Antibody Fv designs against an archaeal ArsR-type helix-turn-helix protein

The starting design was an antibody Fv set against an archaeal HTH arsR-type domain-containing protein, where it covered a helical face and the neighbouring strands. Nobody measured binding here; all structures and outcomes came from a structure prediction model.

Target: MAIIGSAKKELLEAIGREPSHGYELSERVGISKSSVYDHLGDLFESDLVKFKKRGRRKVYELTDKGEKLLEALE

Starting design: VH: QVQLLESGAVLARPGTSVKISCKASGFTSTGDSMHWVKQRPGQGLEWIGGNEPDDGDPMYDPKFQGRVTITADTSTSTVFMELSSLRSEDTAVYYCAREYFAGLPYWGQGTLVTVSS VL: DIQMTQSPSSLSASVGDRVTITCKASQDIDDLLSWYQQKPEKAPKSLIYYASRLADGVPSRFSGSGSGTDYTLTISSLQPEDFATYYCLQDYTLPYTFGGGTKVEIK

Numbering is sequential along each chain, and residues marked heavy or light belong to the binder. CDR-H3 lay against the target's Leu40, Gly41, Phe44 and Tyr60, while acidic residues from both chains paired with the target's Lys50, Lys52, Lys53 and Lys58. CDR-L3 ran along target Arg56 and Arg57, and the other light loops reached target Lys33, Tyr37 and Asp38. Each design was compared with the best so far, the incumbent.

Design 1. After light L94P + light Y96L, the binder was predicted to hold the target far more loosely than the starting design did. Light Leu94 had rested against target Lys53 and Arg56 and hydrogen bonded to Arg56 through its backbone, while light Tyr96 only grazed target Lys53 and Lys58. The variant could not be placed reliably. Proline has no backbone NH to donate, a plausible cause, although the two replacements were not separated.

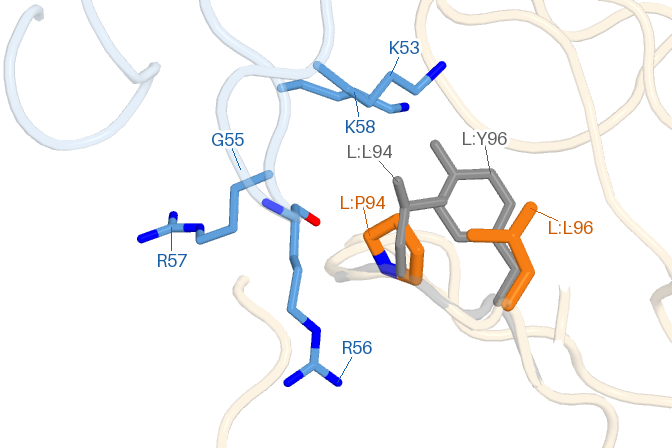
Light L94P + light Y96L laid onto the earlier pose near target Lys53, Arg56 and Lys58, with old side chains gray, new ones orange and target residues blue. Dashes in these pictures mark polar contacts in a single prediction; the text follows the consensus of the predictions, so the two can differ.

Design 2. Were the binder to take on heavy G31T + light Y96D, the predicted result would be a large loss of binding. Heavy Gly31 had only brushed target Phe44, Lys50 and Phe51, and light Tyr96 was similarly peripheral, yet no dependable pose emerged. Those faint contacts did not explain the result. The starting design stayed.

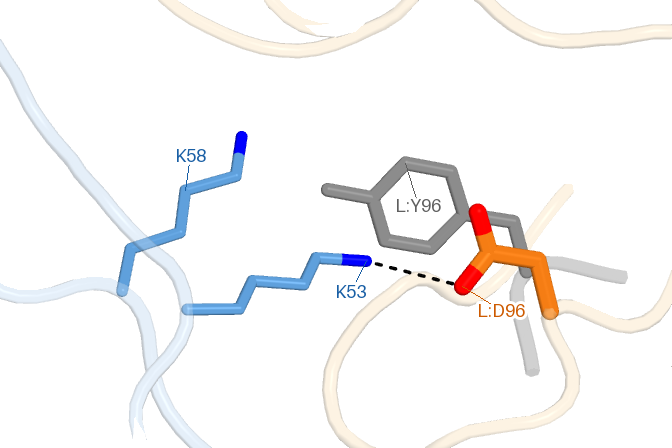
Light Y96D beside target Lys53 and Lys58.

Design 3. If I had to sum up the prediction for heavy Y100F + light D91N, it would be "much worse". Heavy Tyr100 had lain against target Phe44 and Glu45, hydrogen bonding to the latter, and light Asp91 had formed a salt bridge with target Lys58. The pair removed a hydroxyl and a charge, and the binder's placement became uncertain. Either loss could have been responsible.

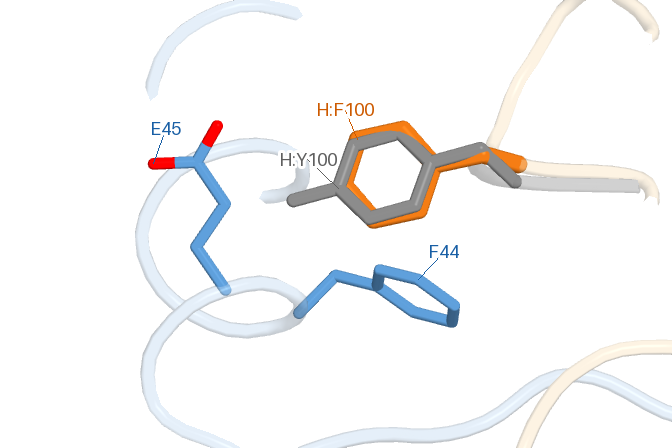
Heavy Y100F laid onto the earlier pose, with target Phe44 and Glu45.

Design 4. When heavy G31N + heavy A102N was introduced, predicted binding improved. Heavy Asn31 settled against target Lys50, which the glycine had hardly reached, while heavy Asn102 skimmed target Lys58 just as the alanine had. Heavy Asp54 gained a salt bridge to target Lys52, though heavy Asp32 left target Phe44 and heavy Tyr100 lost its hydrogen bond to target Glu45. A modest polar side chain at heavy 31 may have filled spare room, but neither replacement was tested alone. Both were carried forward in the new incumbent.

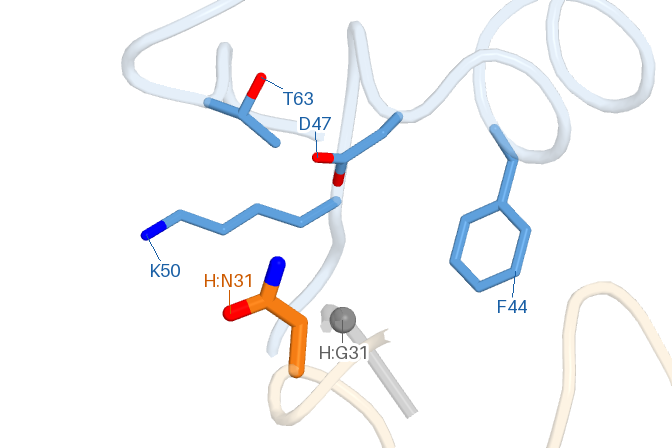
Heavy G31N among target Phe44, Asp47, Lys50 and Thr63.

Design 5. Heavy F101P made the binder, by prediction, bind the target better. Heavy Phe101 had contacted target Tyr37, Leu40, Gly41 and Phe44. Proline gave up Tyr37, kept the rest, added target Phe51 and Tyr60, and preserved the backbone hydrogen bond to target Lys58. Nearby, heavy Ser33 met target Phe51, heavy Glu99 leaned on target Lys58, and heavy Tyr100 regained its bond to target Glu45. The compact ring probably fitted this hydrophobic patch more closely and may have stiffened the loop. This became the incumbent.

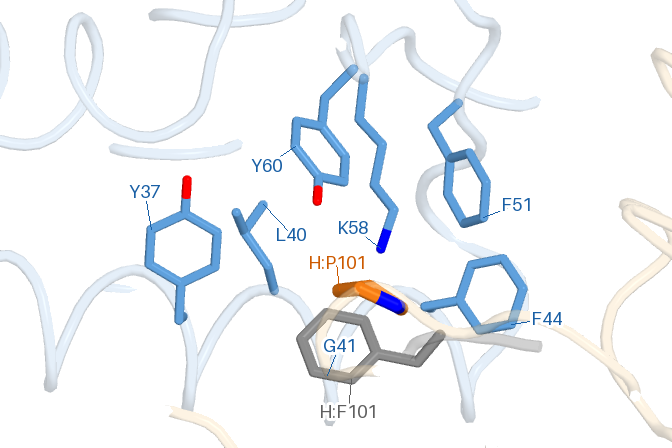
Heavy F101P with target Tyr37, Leu40, Gly41, Phe44, Phe51 and Tyr60.

Design 6. After heavy D54S, the binder was expected to hold on far more loosely than the incumbent. Heavy Asp54 in CDR-H2 had formed a salt bridge with target Lys50, and with serine there the model found no trustworthy arrangement. As a lone replacement, this pointed directly at the aspartate. Serine is shorter and neutral, so I inferred that this lysine-rich strand needed a negative partner.

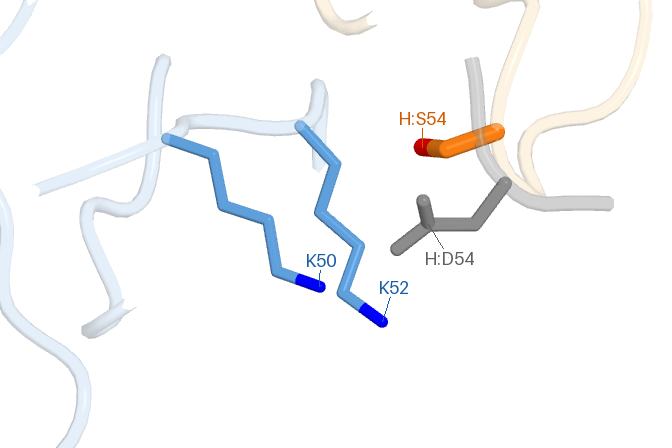
Heavy D54S near target Lys50 and Lys52.

Design 7. With heavy S33G + heavy P53G, the computed result was a large loss of binding. Heavy Ser33 had touched target Phe51 and hydrogen bonded to target Lys53, whereas heavy Pro53 had no steady contact. The variant had no convincing pose. Glycine removed the serine hydroxyl and may also have loosened both loops, and these effects could not be told apart.

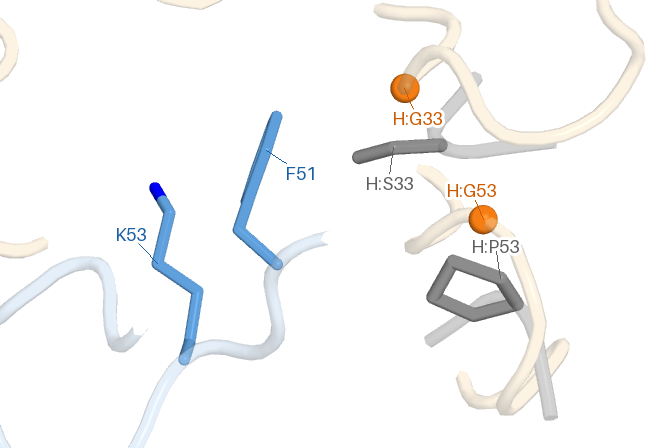
Heavy S33G + heavy P53G with target Phe51 and Lys53.

Design 8. My short verdict on heavy N31D + light Y92Q would be "much worse", as modelled. In the incumbent, heavy Asn31 lay against target Phe44 and Lys50 and hydrogen bonded to the backbone of target Phe51. Light Tyr92 both rested on and hydrogen bonded to target Arg57. No reliable complex was obtained. Aspartate lacks asparagine's donor group and glutamine lacks a ring to lay against arginine, so either could have contributed.

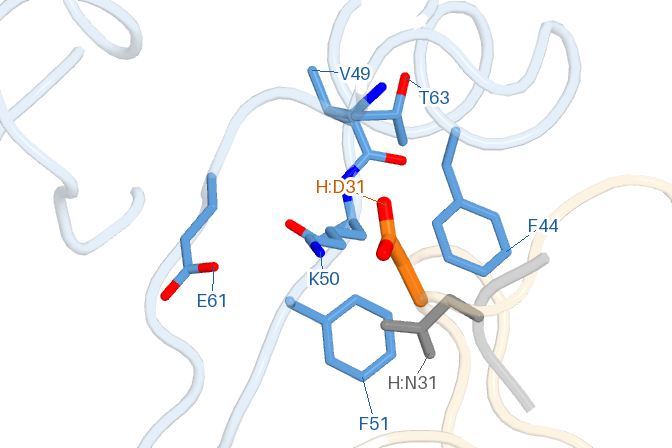
Heavy N31D laid onto the earlier pose, with target Phe44, Lys50 and Phe51.

Design 9. When heavy T30D + light L32R went into the incumbent, predicted binding declined sharply. Heavy Thr30 had hydrogen bonded to target Asp47 through both side chain and backbone, and light Leu32 had sat against target Tyr37. The new pose was too uncertain to read. One replacement put an acid beside an acid and the other put a charge on a hydrophobic contact, making both suspect.

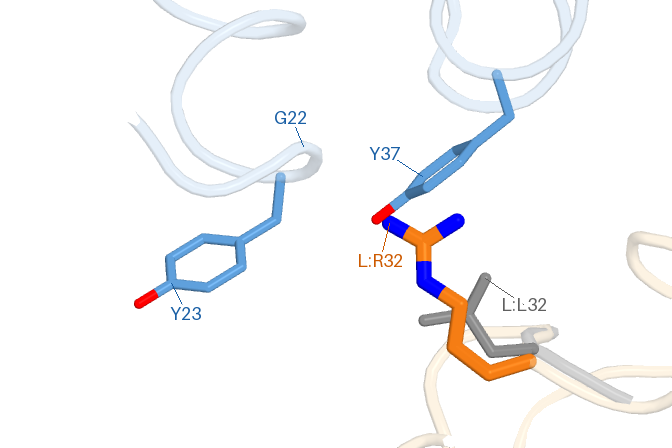
Light L32R laid onto the earlier pose, near target Gly22, Tyr23 and Tyr37.

Design 10. Heavy S29D + heavy E99S made the binder bind far worse in the prediction. Heavy Ser29 had touched target Phe44. Heavy Glu99 had bridged target Lys53 and Lys58 and lain against target Phe51, and the model could not seat the variant with any certainty. Losing that central charge seemed the likelier cause, but the new acid beside target Phe44 could also have hurt.

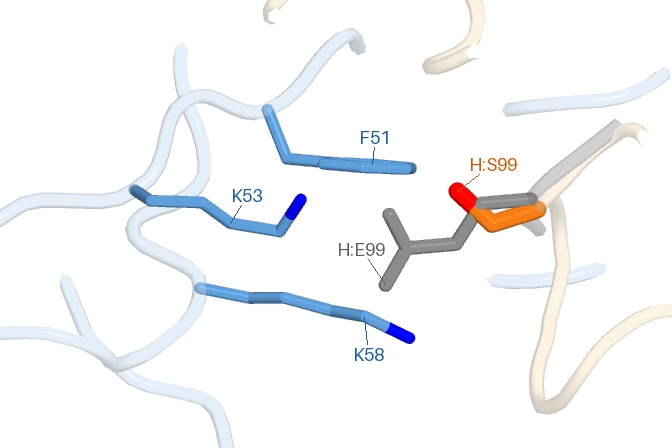
Heavy E99S laid onto the earlier pose, with target Phe51, Lys53 and Lys58.

Design 11. After heavy S29F, the binder was predicted to hold on about as tightly as the incumbent. Heavy Phe29 made no steady target contact, and heavy Arg98 moved against target Phe44, which the serine had touched. The serine's contact therefore looked dispensable, and the added ring brought nothing. The incumbent kept its serine.

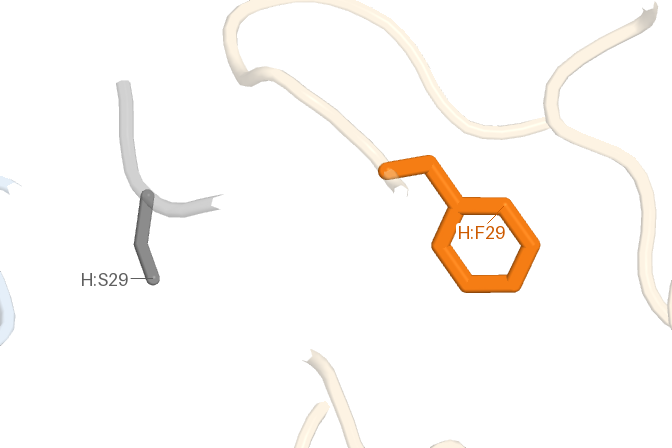
Heavy S29F with the old binder laid onto the new pose, and no target residue close enough to draw.

Design 12. Were the binder to take on heavy S29E + light Y50W, a large loss of binding would be expected. Heavy Glu29 only grazed target Phe44 and Asp47. Light Tyr50 had covered target Lys33, Ser34 and Tyr37, but tryptophan kept only Tyr37. Light Asp30 picked up target Tyr23, while heavy Pro101 came off target Leu40 and Gly41 and heavy Tyr100 lost its bond to target Glu45. The bulkier ring may have levered the binder off the helix, though repulsion between heavy Glu29 and target Asp47 was also possible.

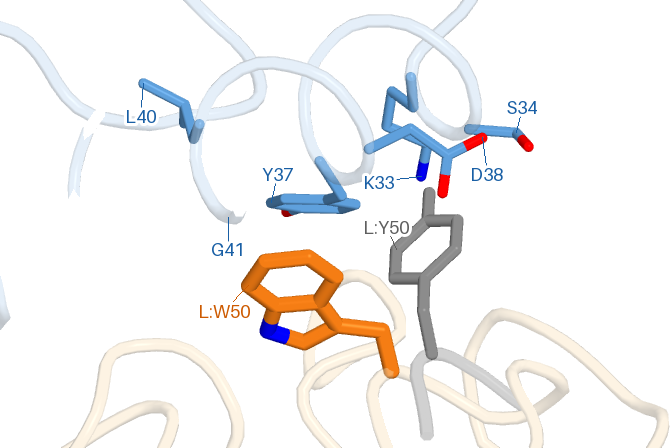
Light Y50W along target Lys33, Ser34, Tyr37 and Asp38.

Design 13. In brief, heavy P101Y + light T93D was predicted to be much worse. Heavy Tyr101 kept target Gly41 and Phe44 and hydrogen bonded to target Glu45, but lost the proline's contacts with target Leu40, Phe51, Tyr60 and Lys58. Light Asp93 traded threonine's bond to the target Arg56 backbone for salt bridges with target Arg56 and Arg57. Heavy Ser33, Glu99 and Tyr100 also shed contacts with target Phe51 or Lys58. Phenylalanine had been accommodated at heavy 101, so the added hydroxyl may have drawn the ring out of the patch, although light T93D could share the blame.

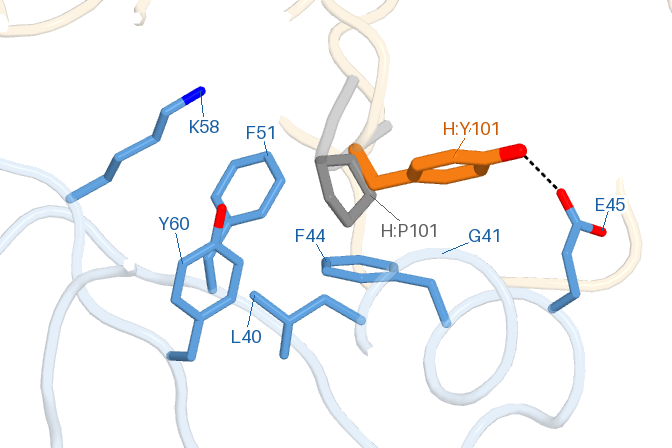
Heavy P101Y with target Leu40, Phe44, Glu45, Phe51 and Tyr60.

Design 14. When heavy G103D + light D30E was introduced, computed binding fell steeply. Heavy Gly103 had been at the fringe of target Lys58, and light Asp30 had formed a salt bridge with target Lys33. The variant lacked a credible pose. Glutamate kept the charge, so the contacts offered no clear explanation, though CDR-H3 may have needed glycine for its shape.

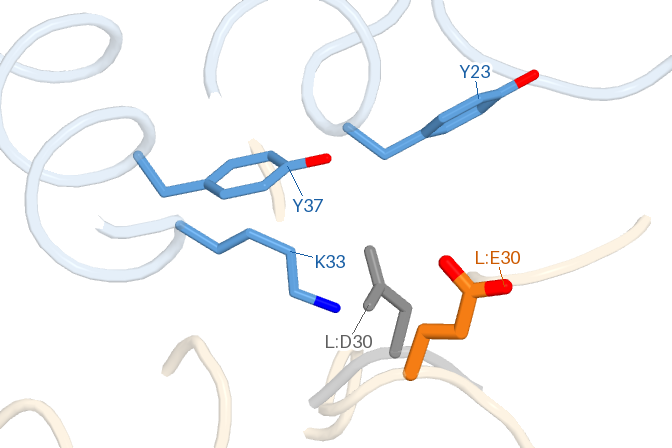
Light D30E laid onto the earlier pose, near target Tyr23, Lys33 and Tyr37.

Design 15. Light L32R on its own made the binder bind far worse by prediction. Light Leu32 had rested on target Tyr37, and again the arginine variant could not be positioned reliably. A long positive side chain probably suited this spot poorly, with target Lys33 in the same region. This replacement was enough to account for design 9, leaving the effect of heavy T30D unknown.

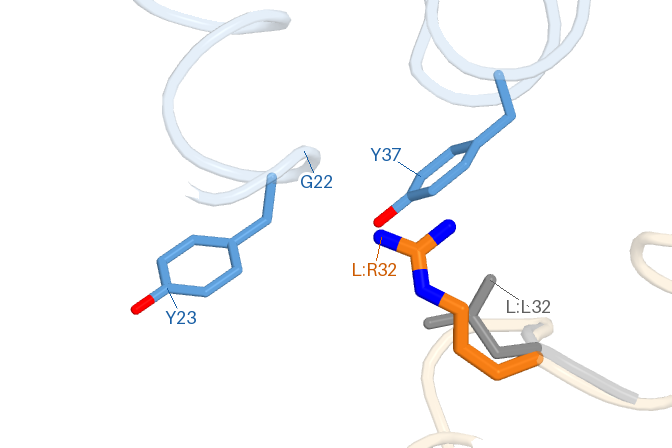
Light L32R laid onto the earlier pose, beside target Gly22, Tyr23 and Tyr37.

Design 16. After heavy E99Q + heavy P101E, the modelled hold on the target was far looser than the incumbent's. Glutamine removed the charge with which heavy Glu99 had bridged target Lys53 and Lys58, while glutamate put a charge where heavy Pro101 had met target Leu40, Phe44 and Tyr60. No dependable complex resulted. Both changes looked chemically unfavorable, but their shares were unresolved.

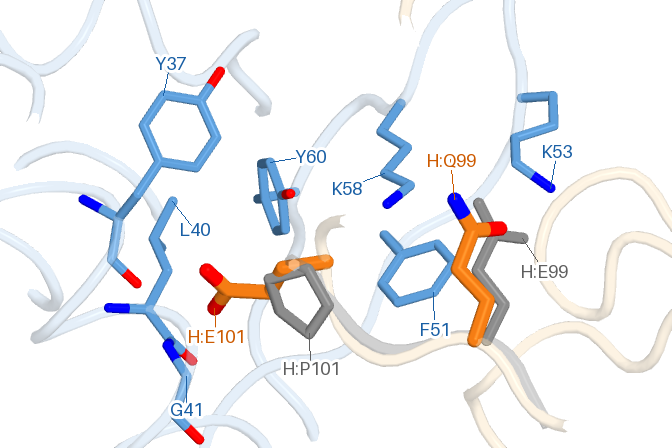
Heavy E99Q + heavy P101E laid onto the earlier pose, with target Leu40, Lys53, Lys58 and Tyr60.

Design 17. With heavy Y100V + light Y92F, the predicted result was an improvement in binding. Heavy Val100 kept target Phe44 but gave up the tyrosine's contacts with target Glu45 and Lys58, and heavy Tyr106 took over hydrogen bonding to Glu45. Light Phe92 still lay against target Arg57, without the hydrogen bond. Heavy Met59 left target Lys53, and heavy Pro101 left target Phe51. The contacts did not readily explain the gain, and neither replacement could be credited alone. Both entered the new incumbent. Since heavy 100 could do without its hydroxyl here, light D91N became the stronger suspect in design 3.

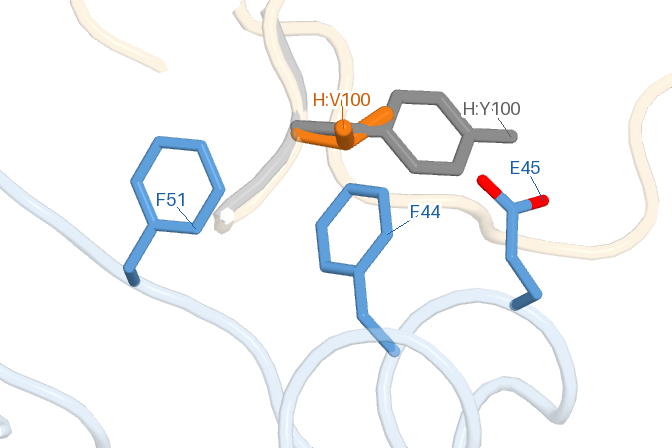
Heavy Y100V with target Phe44, Glu45 and Phe51.

Design 18. If I had to sum up the prediction for heavy Y106H in a word, it would be "neutral". Histidine lost heavy Tyr106's hydrogen bond to target Glu45 and made no steady contact, but heavy Arg98 formed a salt bridge with that glutamate. Heavy Pro101 regained target Phe51, while heavy Asp54 stopped leaning on target Lys52 and heavy Asn102 on target Tyr37. The exchanges apparently balanced, and the incumbent stayed.

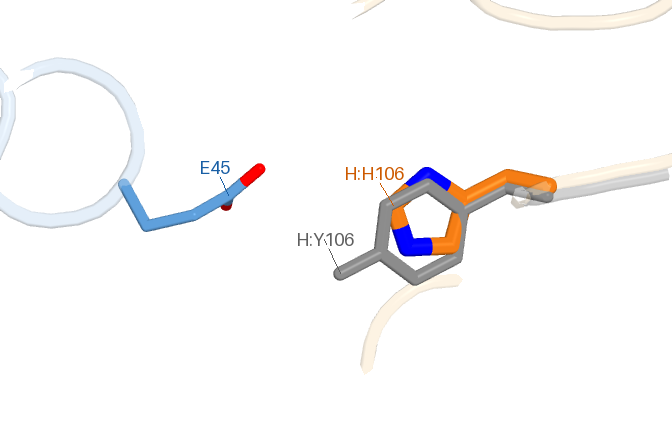
Heavy Y106H and target Glu45.

The best overall was design 17, carrying heavy G31N + heavy Y100V + heavy F101P + heavy A102N + light Y92F. Its interface was modelled with confidence, and it was predicted to bind far better than the starting design.

Final design: VH: QVQLLESGAVLARPGTSVKISCKASGFTSTNDSMHWVKQRPGQGLEWIGGNEPDDGDPMYDPKFQGRVTITADTSTSTVFMELSSLRSEDTAVYYCAREVPNGLPYWGQGTLVTVSS VL: DIQMTQSPSSLSASVGDRVTITCKASQDIDDLLSWYQQKPEKAPKSLIYYASRLADGVPSRFSGSGSGTDYTLTISSLQPEDFATYYCLQDFTLPYTFGGGTKVEIK

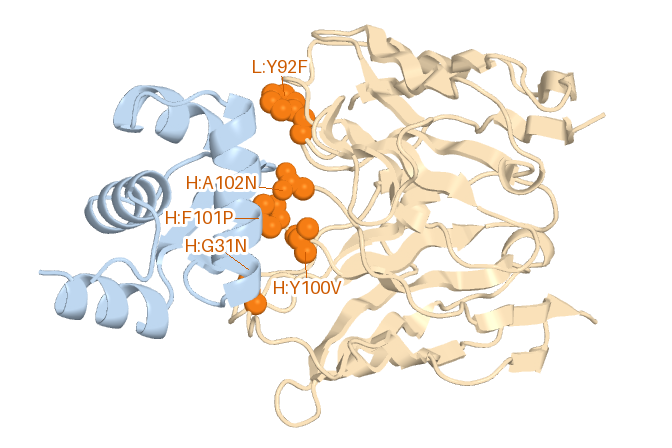
The whole final complex, with the target pale blue, the binder pale orange and side chains that differ from the start shown as orange spheres.

For this target, the predictions favored compact nonpolar residues on the patch formed by its Leu40, Gly41, Phe44 and Tyr60. Proline at heavy 101 had the clearest support, with valine beside it at heavy 100. They also favored acids facing the target's lysines: heavy Asp54 for Lys50 and Lys52 and, on evidence from paired replacements, heavy Glu99 and light Asp91 for Lys53 and Lys58.

Around that core, the favored design had heavy Asn31 bonding to the target Phe51 backbone, light Leu32 and light Tyr50 on target Tyr37, an aromatic ring at light 92 against target Arg57, and light Leu94 pairing its backbone with target Arg56. Heavy 29 and heavy 106 each tolerated a replacement without predicted gain.

The predictions argued most directly against serine at heavy 54 and arginine at light 32. Less directly, they disfavored neutralizing the other central acids, tyrosine or glutamate at heavy 101, tryptophan at light 50 and proline at light 94. New acids were no shortcut on this basic surface, since every design that introduced one was predicted to bind far worse, though each also carried a second replacement.